Mutating a minibinder against a Paeniclostridium LytR/AlgR response regulator

The target is a LytR/AlgR family response regulator transcription factor from Paeniclostridium, possibly just one domain of the full protein. The site takes in a strand, the helices on either side of it and adjoining loop residues.

Target sequence: MLKIAICEDEQSQRELVKNYINRSLLNKNYEIFEFKSGEELIANYPQKLDILFLDIQMEEINGMDTARTIRTFDNNVEIIFITGIWDYVQEGYEVRAYRYIIKPIGFDNFDSQLNLCIREIENKKKA

Starting binder, a 63-residue minibinder: LFKGVKEPVFLEAKFIGGGMYLFIQDEDGKYWYMDPSMKEVREVSKEEFERLYKEVEDLALAQ

Folding the sequences together gives this model.
Amino acid sequence: MLKIAICEDEQSQRELVKNYINRSLLNKNYEIFEFKSGEELIANYPQKLDILFLDIQMEEINGMDTARTIRTFDNNVEIIFITGIWDYVQEGYEVRAYRYIIKPIGFDNFDSQLNLCIREIENKKKA
Amino acid sequence: LFKGVKEPVFLEAKFIGGGMYLFIQDEDGKYWYMDPSMKEVREVSKEEFERLYKEVEDLALAQ
């Protein structure tokens, strides 16, 4: 069962990503965890999280600082940045993100990226 | 890294094998690409952009 987190402070954007996941993974076993801040995510970090959709533009700690903190205790989660800010791309490499994508993201690209990510996770588990 | 790039309307980075592949379409309709051997993006044609996007997607699947 896939464990997927969404960390985004804007409710409409969290609902969009949740809708995209539900449409992309129809008939698959997955669980969605929603967080509206980096602090909330870190404090309530799910065990064995597989995929994290993460926005950078968040108050208090931003999404890149959130990712850096996560990497101190979870080096395996696949982090997909979906964000309106584009000049943090190099930092995305440094935290070993899976993808860095500028908003807005359409369903077709989201679906493609999510399914590629799942395929890579499944391949790693078979190794 | 982004020398000459106007505001992106599309940007996607793929992080593969310890390297970064970067794809940008800017507000002037120009297409930009970078692979791990490069220090900055270079302008490419739309056709080359699409071919490279496919090639890098296939590279990611081969991991």
């Amino acid at each position: 069962m896939l464990k997927i987190a969404i960390c985004e402070d804007e409710q409409s954007q969290r609902e969009l990503v949740k809708n995209y996941i539900n449409r992309s993974l129809l008939n698959k076993n997955y669980e969605i965890f929603e967080f509206k801040s980096g602090e909330e995510l870190i404090a309530n970090y799910p065990q064995k999280l597989d995929i994290l959709f993460l926005d950078i533009q968040m108050e208090e700690i931003n999404g890149m600082d959130t990712a850096r903190t996560i990497r101190t205790f979870d080096n395996n989660v696949e982090i997909i940045f979906i964000t309106g800010i584009w000049d943090y791309v190099q930092e995305g490499y440094e935290v070993r993100a899976y993808r860095y994508i500028i908003k807005p993201i359409g369903f077709d690209n989201f679906d493609s990226q999510l399914n590629l990510c799942i395929r890579e996770i499944e391949n790693k588990k078979k190794a | 890294l982004f020398k000459g790039v106007k505001e992106p309307v599309f940007l996607e980075a793929k992080f593969i094998g310890g390297g970064m592949y970067l794809f940008i379409q800017d507000e002037d309709g120009k297409y930009w690409y970078m692979d791990p051997s490069m220090k900055e993006v270079r302008e490419v044609s739309k056709e080359e952009f699409e071919r490279l996007y496919k090639e890098v997607e296939d590279l990611a699947l081969a991991q």

On the target, the strand runs from Arg99 to Ile102. Trp86, Val89 and Tyr93 lie to one side, and a helix bearing Asn109, Gln113, Leu116 and Arg119 lies to the other. Throughout, residues numbered 86 or higher are the target's, and lower numbers are the binder's.

Every structure here is modelled, and every effect on binding is a computational judgement of the predicted interface, with nothing measured. Each step mutates the current lead, initially the starting binder, and mutations carry forward only when the variant takes over as lead.

Step 1. Swapped into the current lead, Glu7 to Gln makes no appreciable difference to predicted binding. This loop glutamate hydrogen bonds to the target's Trp86, whereas the uncharged glutamine only grazes it. Elsewhere, the binder's Tyr53 gains a hydrogen bond to Asn109. The bond to Trp86 may be worth little, or its loss may be offset. The lead is unchanged.

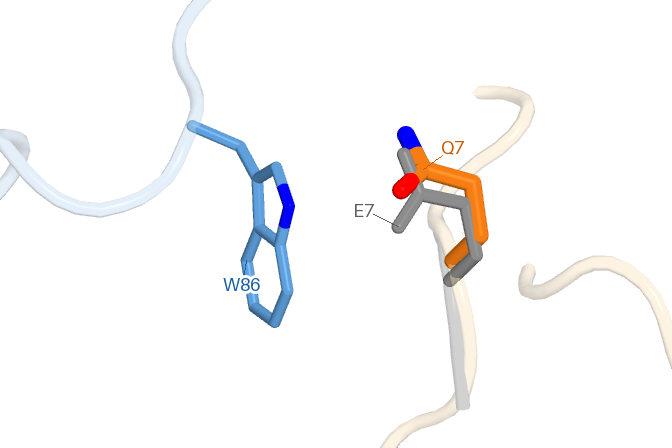
Glu7 to Gln beside the target's Trp86, with the old side chain in gray, the new one in orange and target residues in blue. The close-ups each come from a single predicted structure, whose polar contacts are dashed; a bond that most other predictions lack is treated as absent in the text.

Step 2. The sequence containing Phe10 to Leu and Phe15 to Val is predicted to bind far more loosely. Both positions are in the binder's first strand. Phe10 hardly reaches the target's Asn109, but Phe15 nestles among Gly92, Tyr93 and the stretch from Ala97 to Tyr100. The variant cannot be placed reliably on the target. A short valine may leave that surface uncovered, though the two mutations cannot be judged separately. Both are dropped.

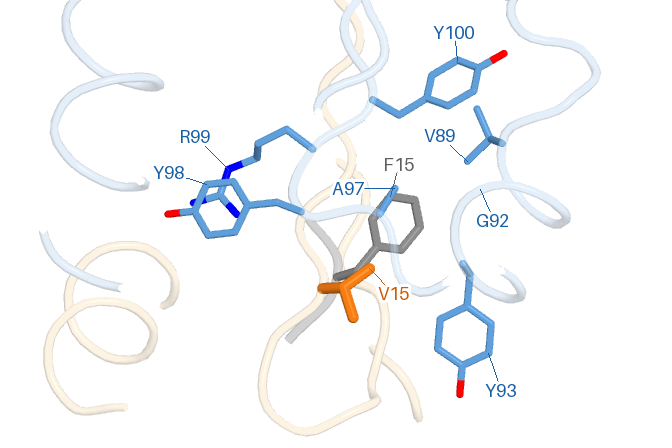
Phe15 to Val, with the target's Val89, Gly92, Tyr93 and Ala97 through Tyr100.

Step 3. Under Glu7 to Lys, predicted binding is preserved. The hydrogen bond to the target's Trp86 disappears and the lysine finds no lasting partner, while Tyr53 again picks up Asn109. Tolerance of a charge reversal suggests that this loop position does not need an acid. The lead stays.

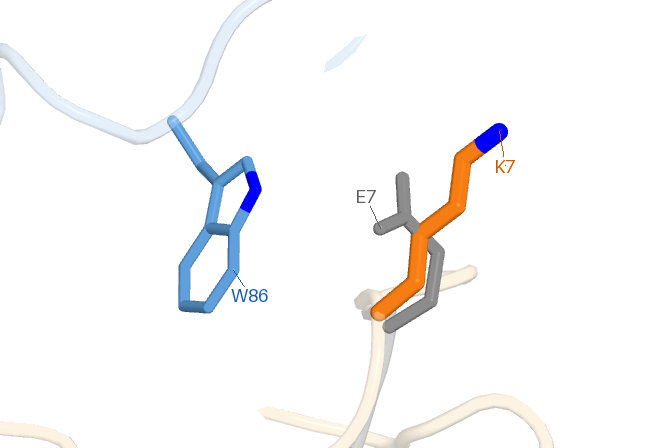
Glu7 to Lys, with the target's Trp86.

Step 4. Leu61 to Ile is annotated as neutral for predicted affinity. Near the end of the binder's helix, leucine rests against the target's Leu116 and Arg119. Its isomer, branched closer to the backbone, keeps only Leu116, and the bond from Tyr53 to Asn109 appears once more. The Arg119 contact seems dispensable, but there is no gain to carry forward.

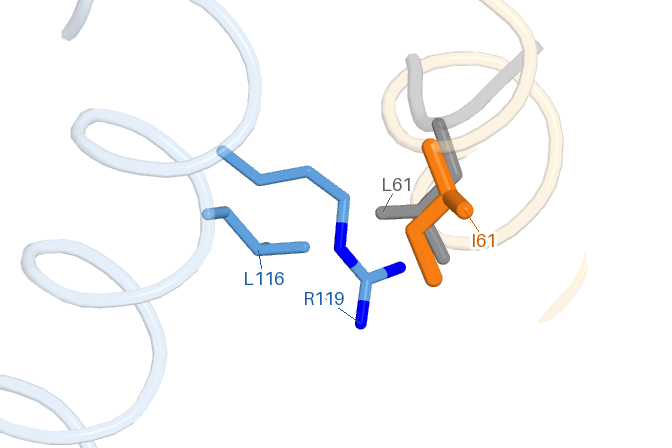
Leu61 to Ile, with the target's Leu116 and Arg119.

Step 5. Against the target, the variant with Lys14 to Met and Ala60 to Ser is predicted to outperform the current lead. Lys14, in the first strand, puts a positive charge close to the target's Arg99. Methionine keeps the side-chain contact without that charge. In the helix, Ala60 only brushes Arg99, while serine hydrogen bonds to both Tyr98 and Arg99. The binder's Glu12 also gains a salt bridge to Arg99 and settles against Ile101 and Gln113, although Leu11 and Leu22 lose touch with Val89. Less repulsion and more polar partners for the arginine plausibly explain the gain, but neither mutation is tested alone. This variant becomes the lead.

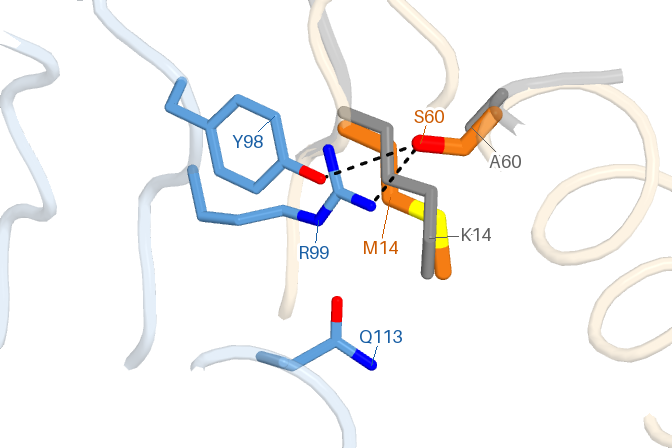
Lys14 to Met and Ala60 to Ser, with the target's Tyr98, Arg99 and Gln113.

Step 6. Predicted affinity for the Ala13 to His variant falls steeply. Ala13 sits in the middle of the first strand, where its backbone hydrogen bonds to that of the target's Tyr100. With histidine, no dependable complex emerges. The likely reason is that an imidazole ring needs more room than the paired strands leave. Alanine stays.

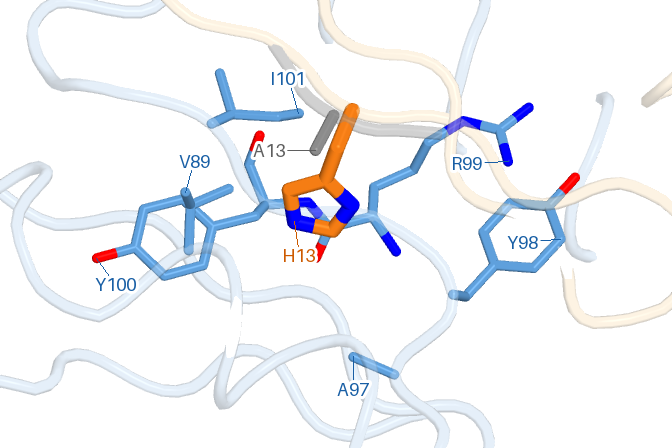
Ala13 to His laid onto the earlier design's pose, with the target's Val89 and Ala97 through Ile101.

Step 7. Introduced together, Pro8 to Thr and Phe15 to Met severely impair predicted binding. Pro8 lies against the target's Trp86 from the loop before the first strand. Phe15 covers the patch around Tyr93 and, in this lead, pairs its backbone with Tyr98. The variant has no trustworthy bound arrangement. Losing proline's rigidity, the aromatic ring or both could be responsible. Neither mutation is kept.

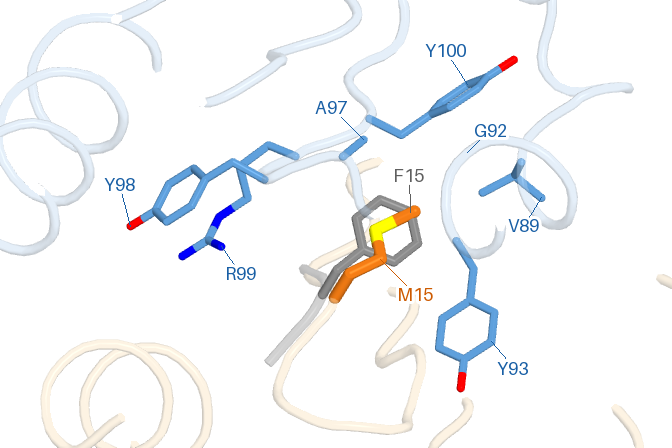
Phe15 to Met, with the target's Val89, Gly92, Tyr93 and Ala97 through Tyr100.

Step 8. The sequence containing Val5 to Met is expected to bind about as tightly as the current lead. Either hydrophobic side chain lies against the target's Trp86 from this loop position. Glu7 gains a hydrogen bond to Trp86 and Met20 reaches Gln90, while Phe2 loses Val89 and Ser60 loses its bond to Tyr98. These shifts appear to balance, and valine is retained.

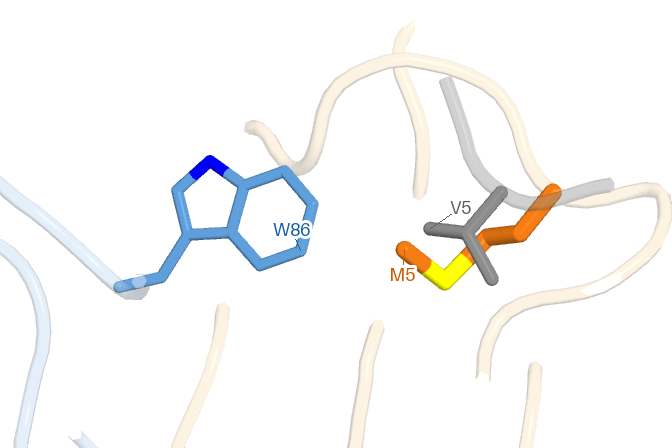
Val5 to Met, with the target's Trp86.

Step 9. With Phe15 to Lys, modelled binding is essentially maintained. Lysine gives up the ring's contacts with the target's Gly92, Tyr93 and Tyr100 and lies along Arg96, Ala97 and Tyr98. The backbone pairing with Tyr98 survives, joined by a backbone hydrogen bond to Arg99. The binder's Met20 now meets Tyr93 and Leu11 regains Val89, while losses include the salt bridge from Glu12 to Arg99. An aromatic ring is therefore not essential, perhaps because the strands stay paired and neighbours cover some of the vacated surface. The lead keeps Phe15.

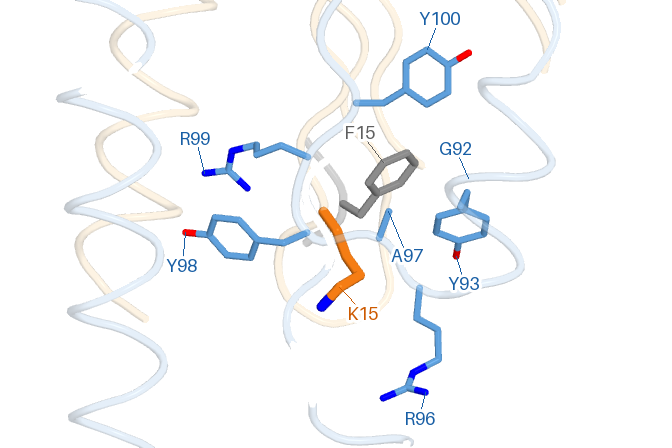
Phe15 to Lys, with the target's Gly92, Tyr93 and Arg96 through Tyr100.

Step 10. Phe2 to Val is annotated as affinity-enhancing in the prediction. In the binder's opening loop, phenylalanine touches the target's Trp86 and Val89, whereas valine touches Trp86 alone. The contacts do not explain the gain, though a compact side chain may fit more easily beside the indole ring. The Val2 variant takes over as lead.

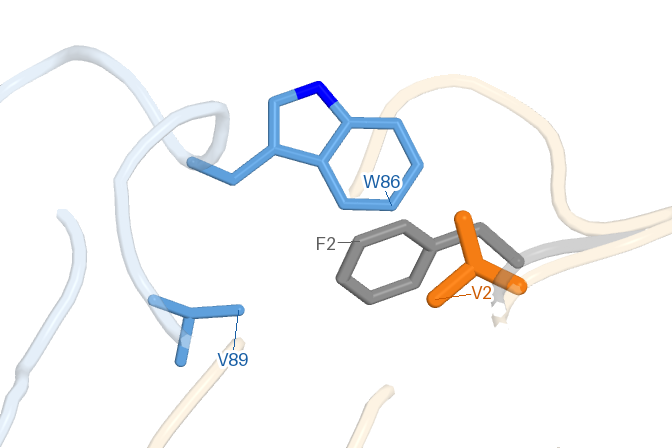
Phe2 to Val, with the target's Trp86 and Val89.

Step 11. The variant with Lys6 to Leu and Glu57 to Ser is predicted to perform worse than the current lead. Loop position 6 only skims the target's Trp86 with either side chain. In the helix, Glu57 hydrogen bonds to Ser112 and Gln113 and leans on Leu116, but the shorter serine scarcely reaches that surface. A new bond from Glu12 to Gln113 does not rescue the variant. Lost reach at position 57 is the likelier cause, although the mutation is not isolated. Both are discarded.

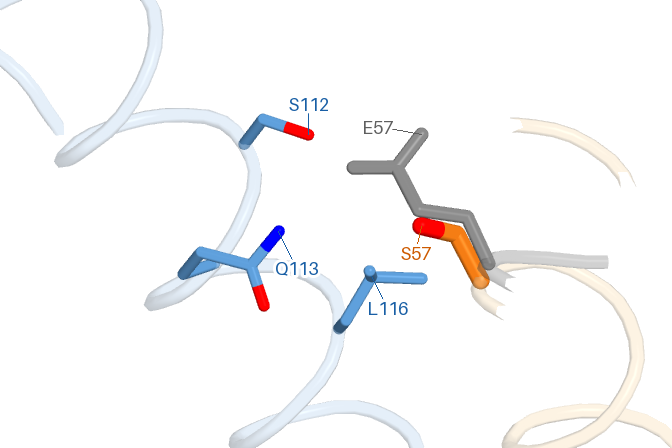
Glu57 to Ser, with the target's Ser112, Gln113 and Leu116.

Step 12. Predicted affinity for the Leu61 to Met variant stays about level. Like isoleucine earlier, methionine holds the target's Leu116 and lets go of Arg119. This end of the binder's helix seems to accept hydrophobic side chains of differing shape. Leucine remains.

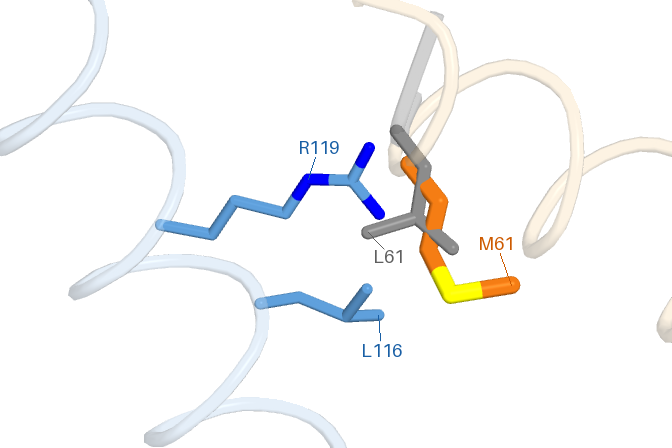
Leu61 to Met, with the target's Leu116 and Arg119.

Step 13. Placed in the current lead, Phe15 to Pro sharply weakens predicted binding. Phenylalanine supplies both a broad contact surface and backbone pairing with the target's Tyr98, and the proline variant yields no credible placement. Proline lacks an amide hydrogen and bends strands. Since lysine is tolerated here with the pairing intact, a disrupted backbone is a better explanation than the missing ring alone. The mutation is rejected.

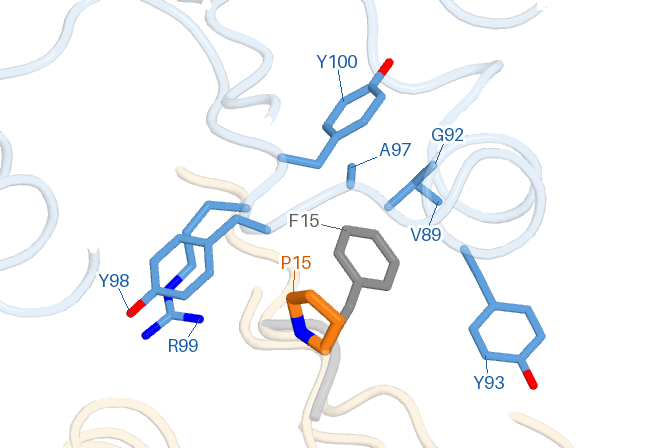
Phe15 to Pro laid onto the earlier design's pose, with the target's Val89, Gly92, Tyr93 and Ala97 through Tyr100.

Step 14. The sequence containing Glu7 to Ala is computed to bind more loosely. In this lead, Glu7 makes only glancing contact with the target's Trp86, and alanine makes no persistent contact. So small a change hardly accounts for the loss, especially as lysine also lacks a partner yet is tolerated in the starting binder. Glutamate stays.

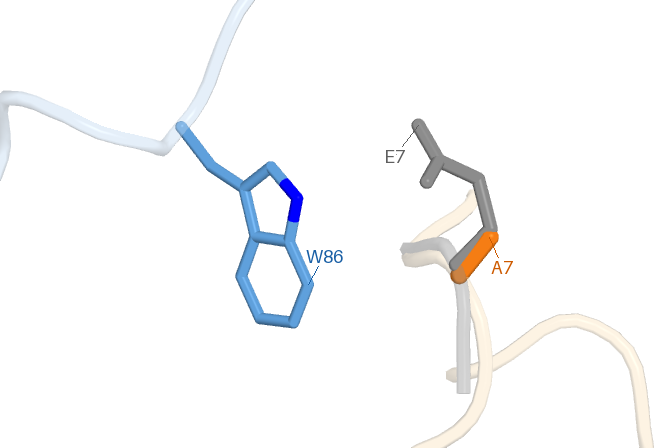
Glu7 to Ala, with the target's Trp86.

Step 15. Under Glu7 to Asn, predicted binding is impaired. Asparagine has no stable contact with the target, and the binder's Val5 comes away from Trp86. The longer Glu, Gln and Lys may support the loop's shape better than Ala or Asn. That inference is tentative, because the long and short replacements are tested in different leads. Asparagine is not adopted.

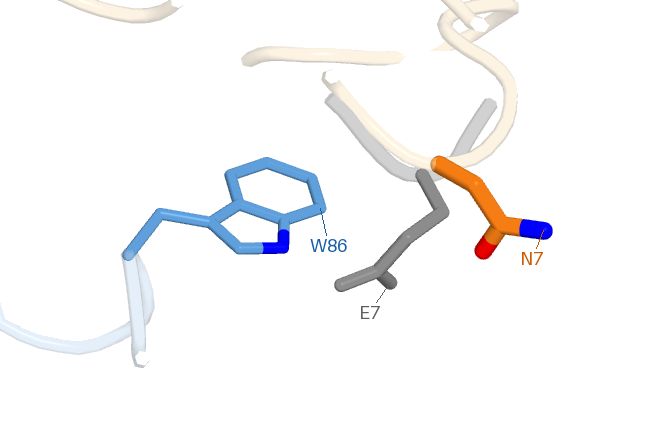
Glu7 to Asn, with the target's Trp86.

Step 16. Val2 to Leu is annotated as reducing predicted affinity. Leucine still lies against the target's Trp86, but Val5 loses its own contact with that ring. Valine now comes out ahead of both leucine and phenylalanine, which suggests that extra bulk at position 2 hinders the loop's fit. The lead keeps Val2.

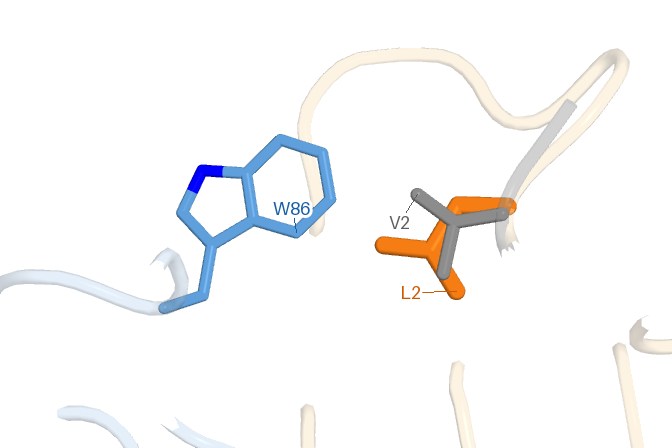
Val2 to Leu, with the target's Trp86.

Step 17. Against the target, the Tyr53 to Lys variant is predicted to do better than the current lead. From the binder's helix, tyrosine hydrogen bonds to the target's Asn109 and Gln113, while lysine bonds only to Asn109. Ser60 gains a hydrogen bond to Glu120 and Met20 meets Gln90, as Leu11 loses Tyr100 and Leu61 loses Leu116. A flexible side chain may let the helix settle more favorably, but this exchange of contacts gives no clear reason. The variant becomes the lead.

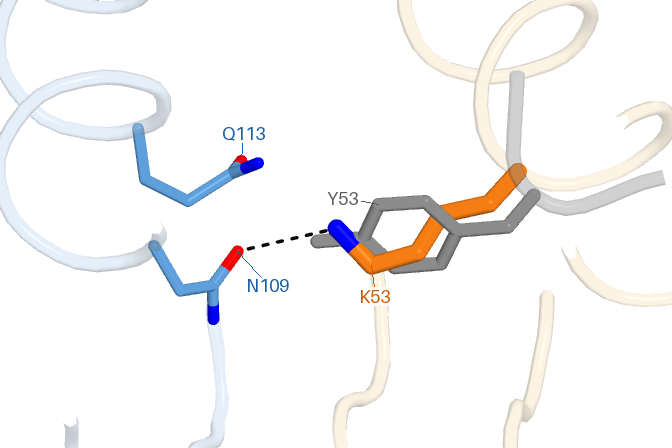
Tyr53 to Lys, with the target's Asn109 and Gln113.

The best design overall carries Phe2 to Val, Lys14 to Met, Tyr53 to Lys and Ala60 to Ser. Its predicted binding is far better than the starting binder's, and its interface is modelled with confidence.

Final binder: LVKGVKEPVFLEAMFIGGGMYLFIQDEDGKYWYMDPSMKEVREVSKEEFERLKKEVEDLSLAQ

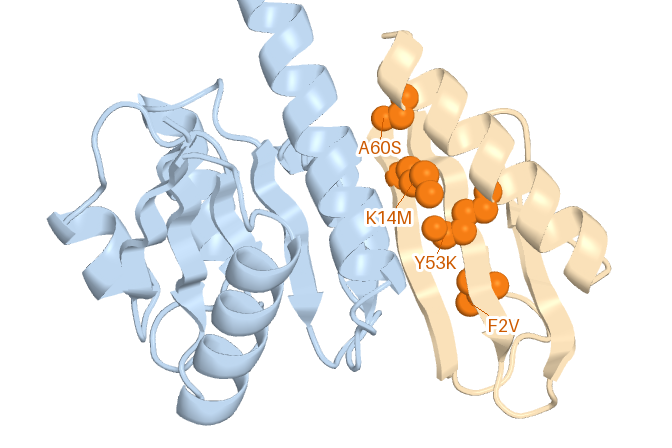
The whole final complex, with the target in pale blue, the binder in pale orange and the side chains that differ from the start as orange spheres.

The predictions favor a binder built around strand pairing, with the backbones of Leu11, Ala13 and Phe15 bonded to the target's Ile102, Tyr100 and Tyr98. Position 13 does well with a small alanine, and position 15 accepts phenylalanine or lysine. Around the target's Arg99, the favored combination is an uncharged Met14, an acidic Glu12 and a hydrogen-bonding Ser60.

Beside the target's Trp86, the predictions favor compact valine at position 2 and accept valine or methionine at 5, with Pro8 completing the hydrophobic cover. Position 7 appears to prefer a long polar side chain of any charge. Along the target's helix, they favor Lys53 facing Asn109 and a far-reaching Glu57 at Gln113 and Leu116, while position 61 takes leucine, isoleucine or methionine.

The clearest things to avoid are histidine at 13 and proline at 15, followed by larger side chains at 2 and short ones at 7. Valine or methionine at 15, threonine at 8, serine at 57 and leucine at 6 or 10 also call for caution, although each fares poorly only as part of a double mutation.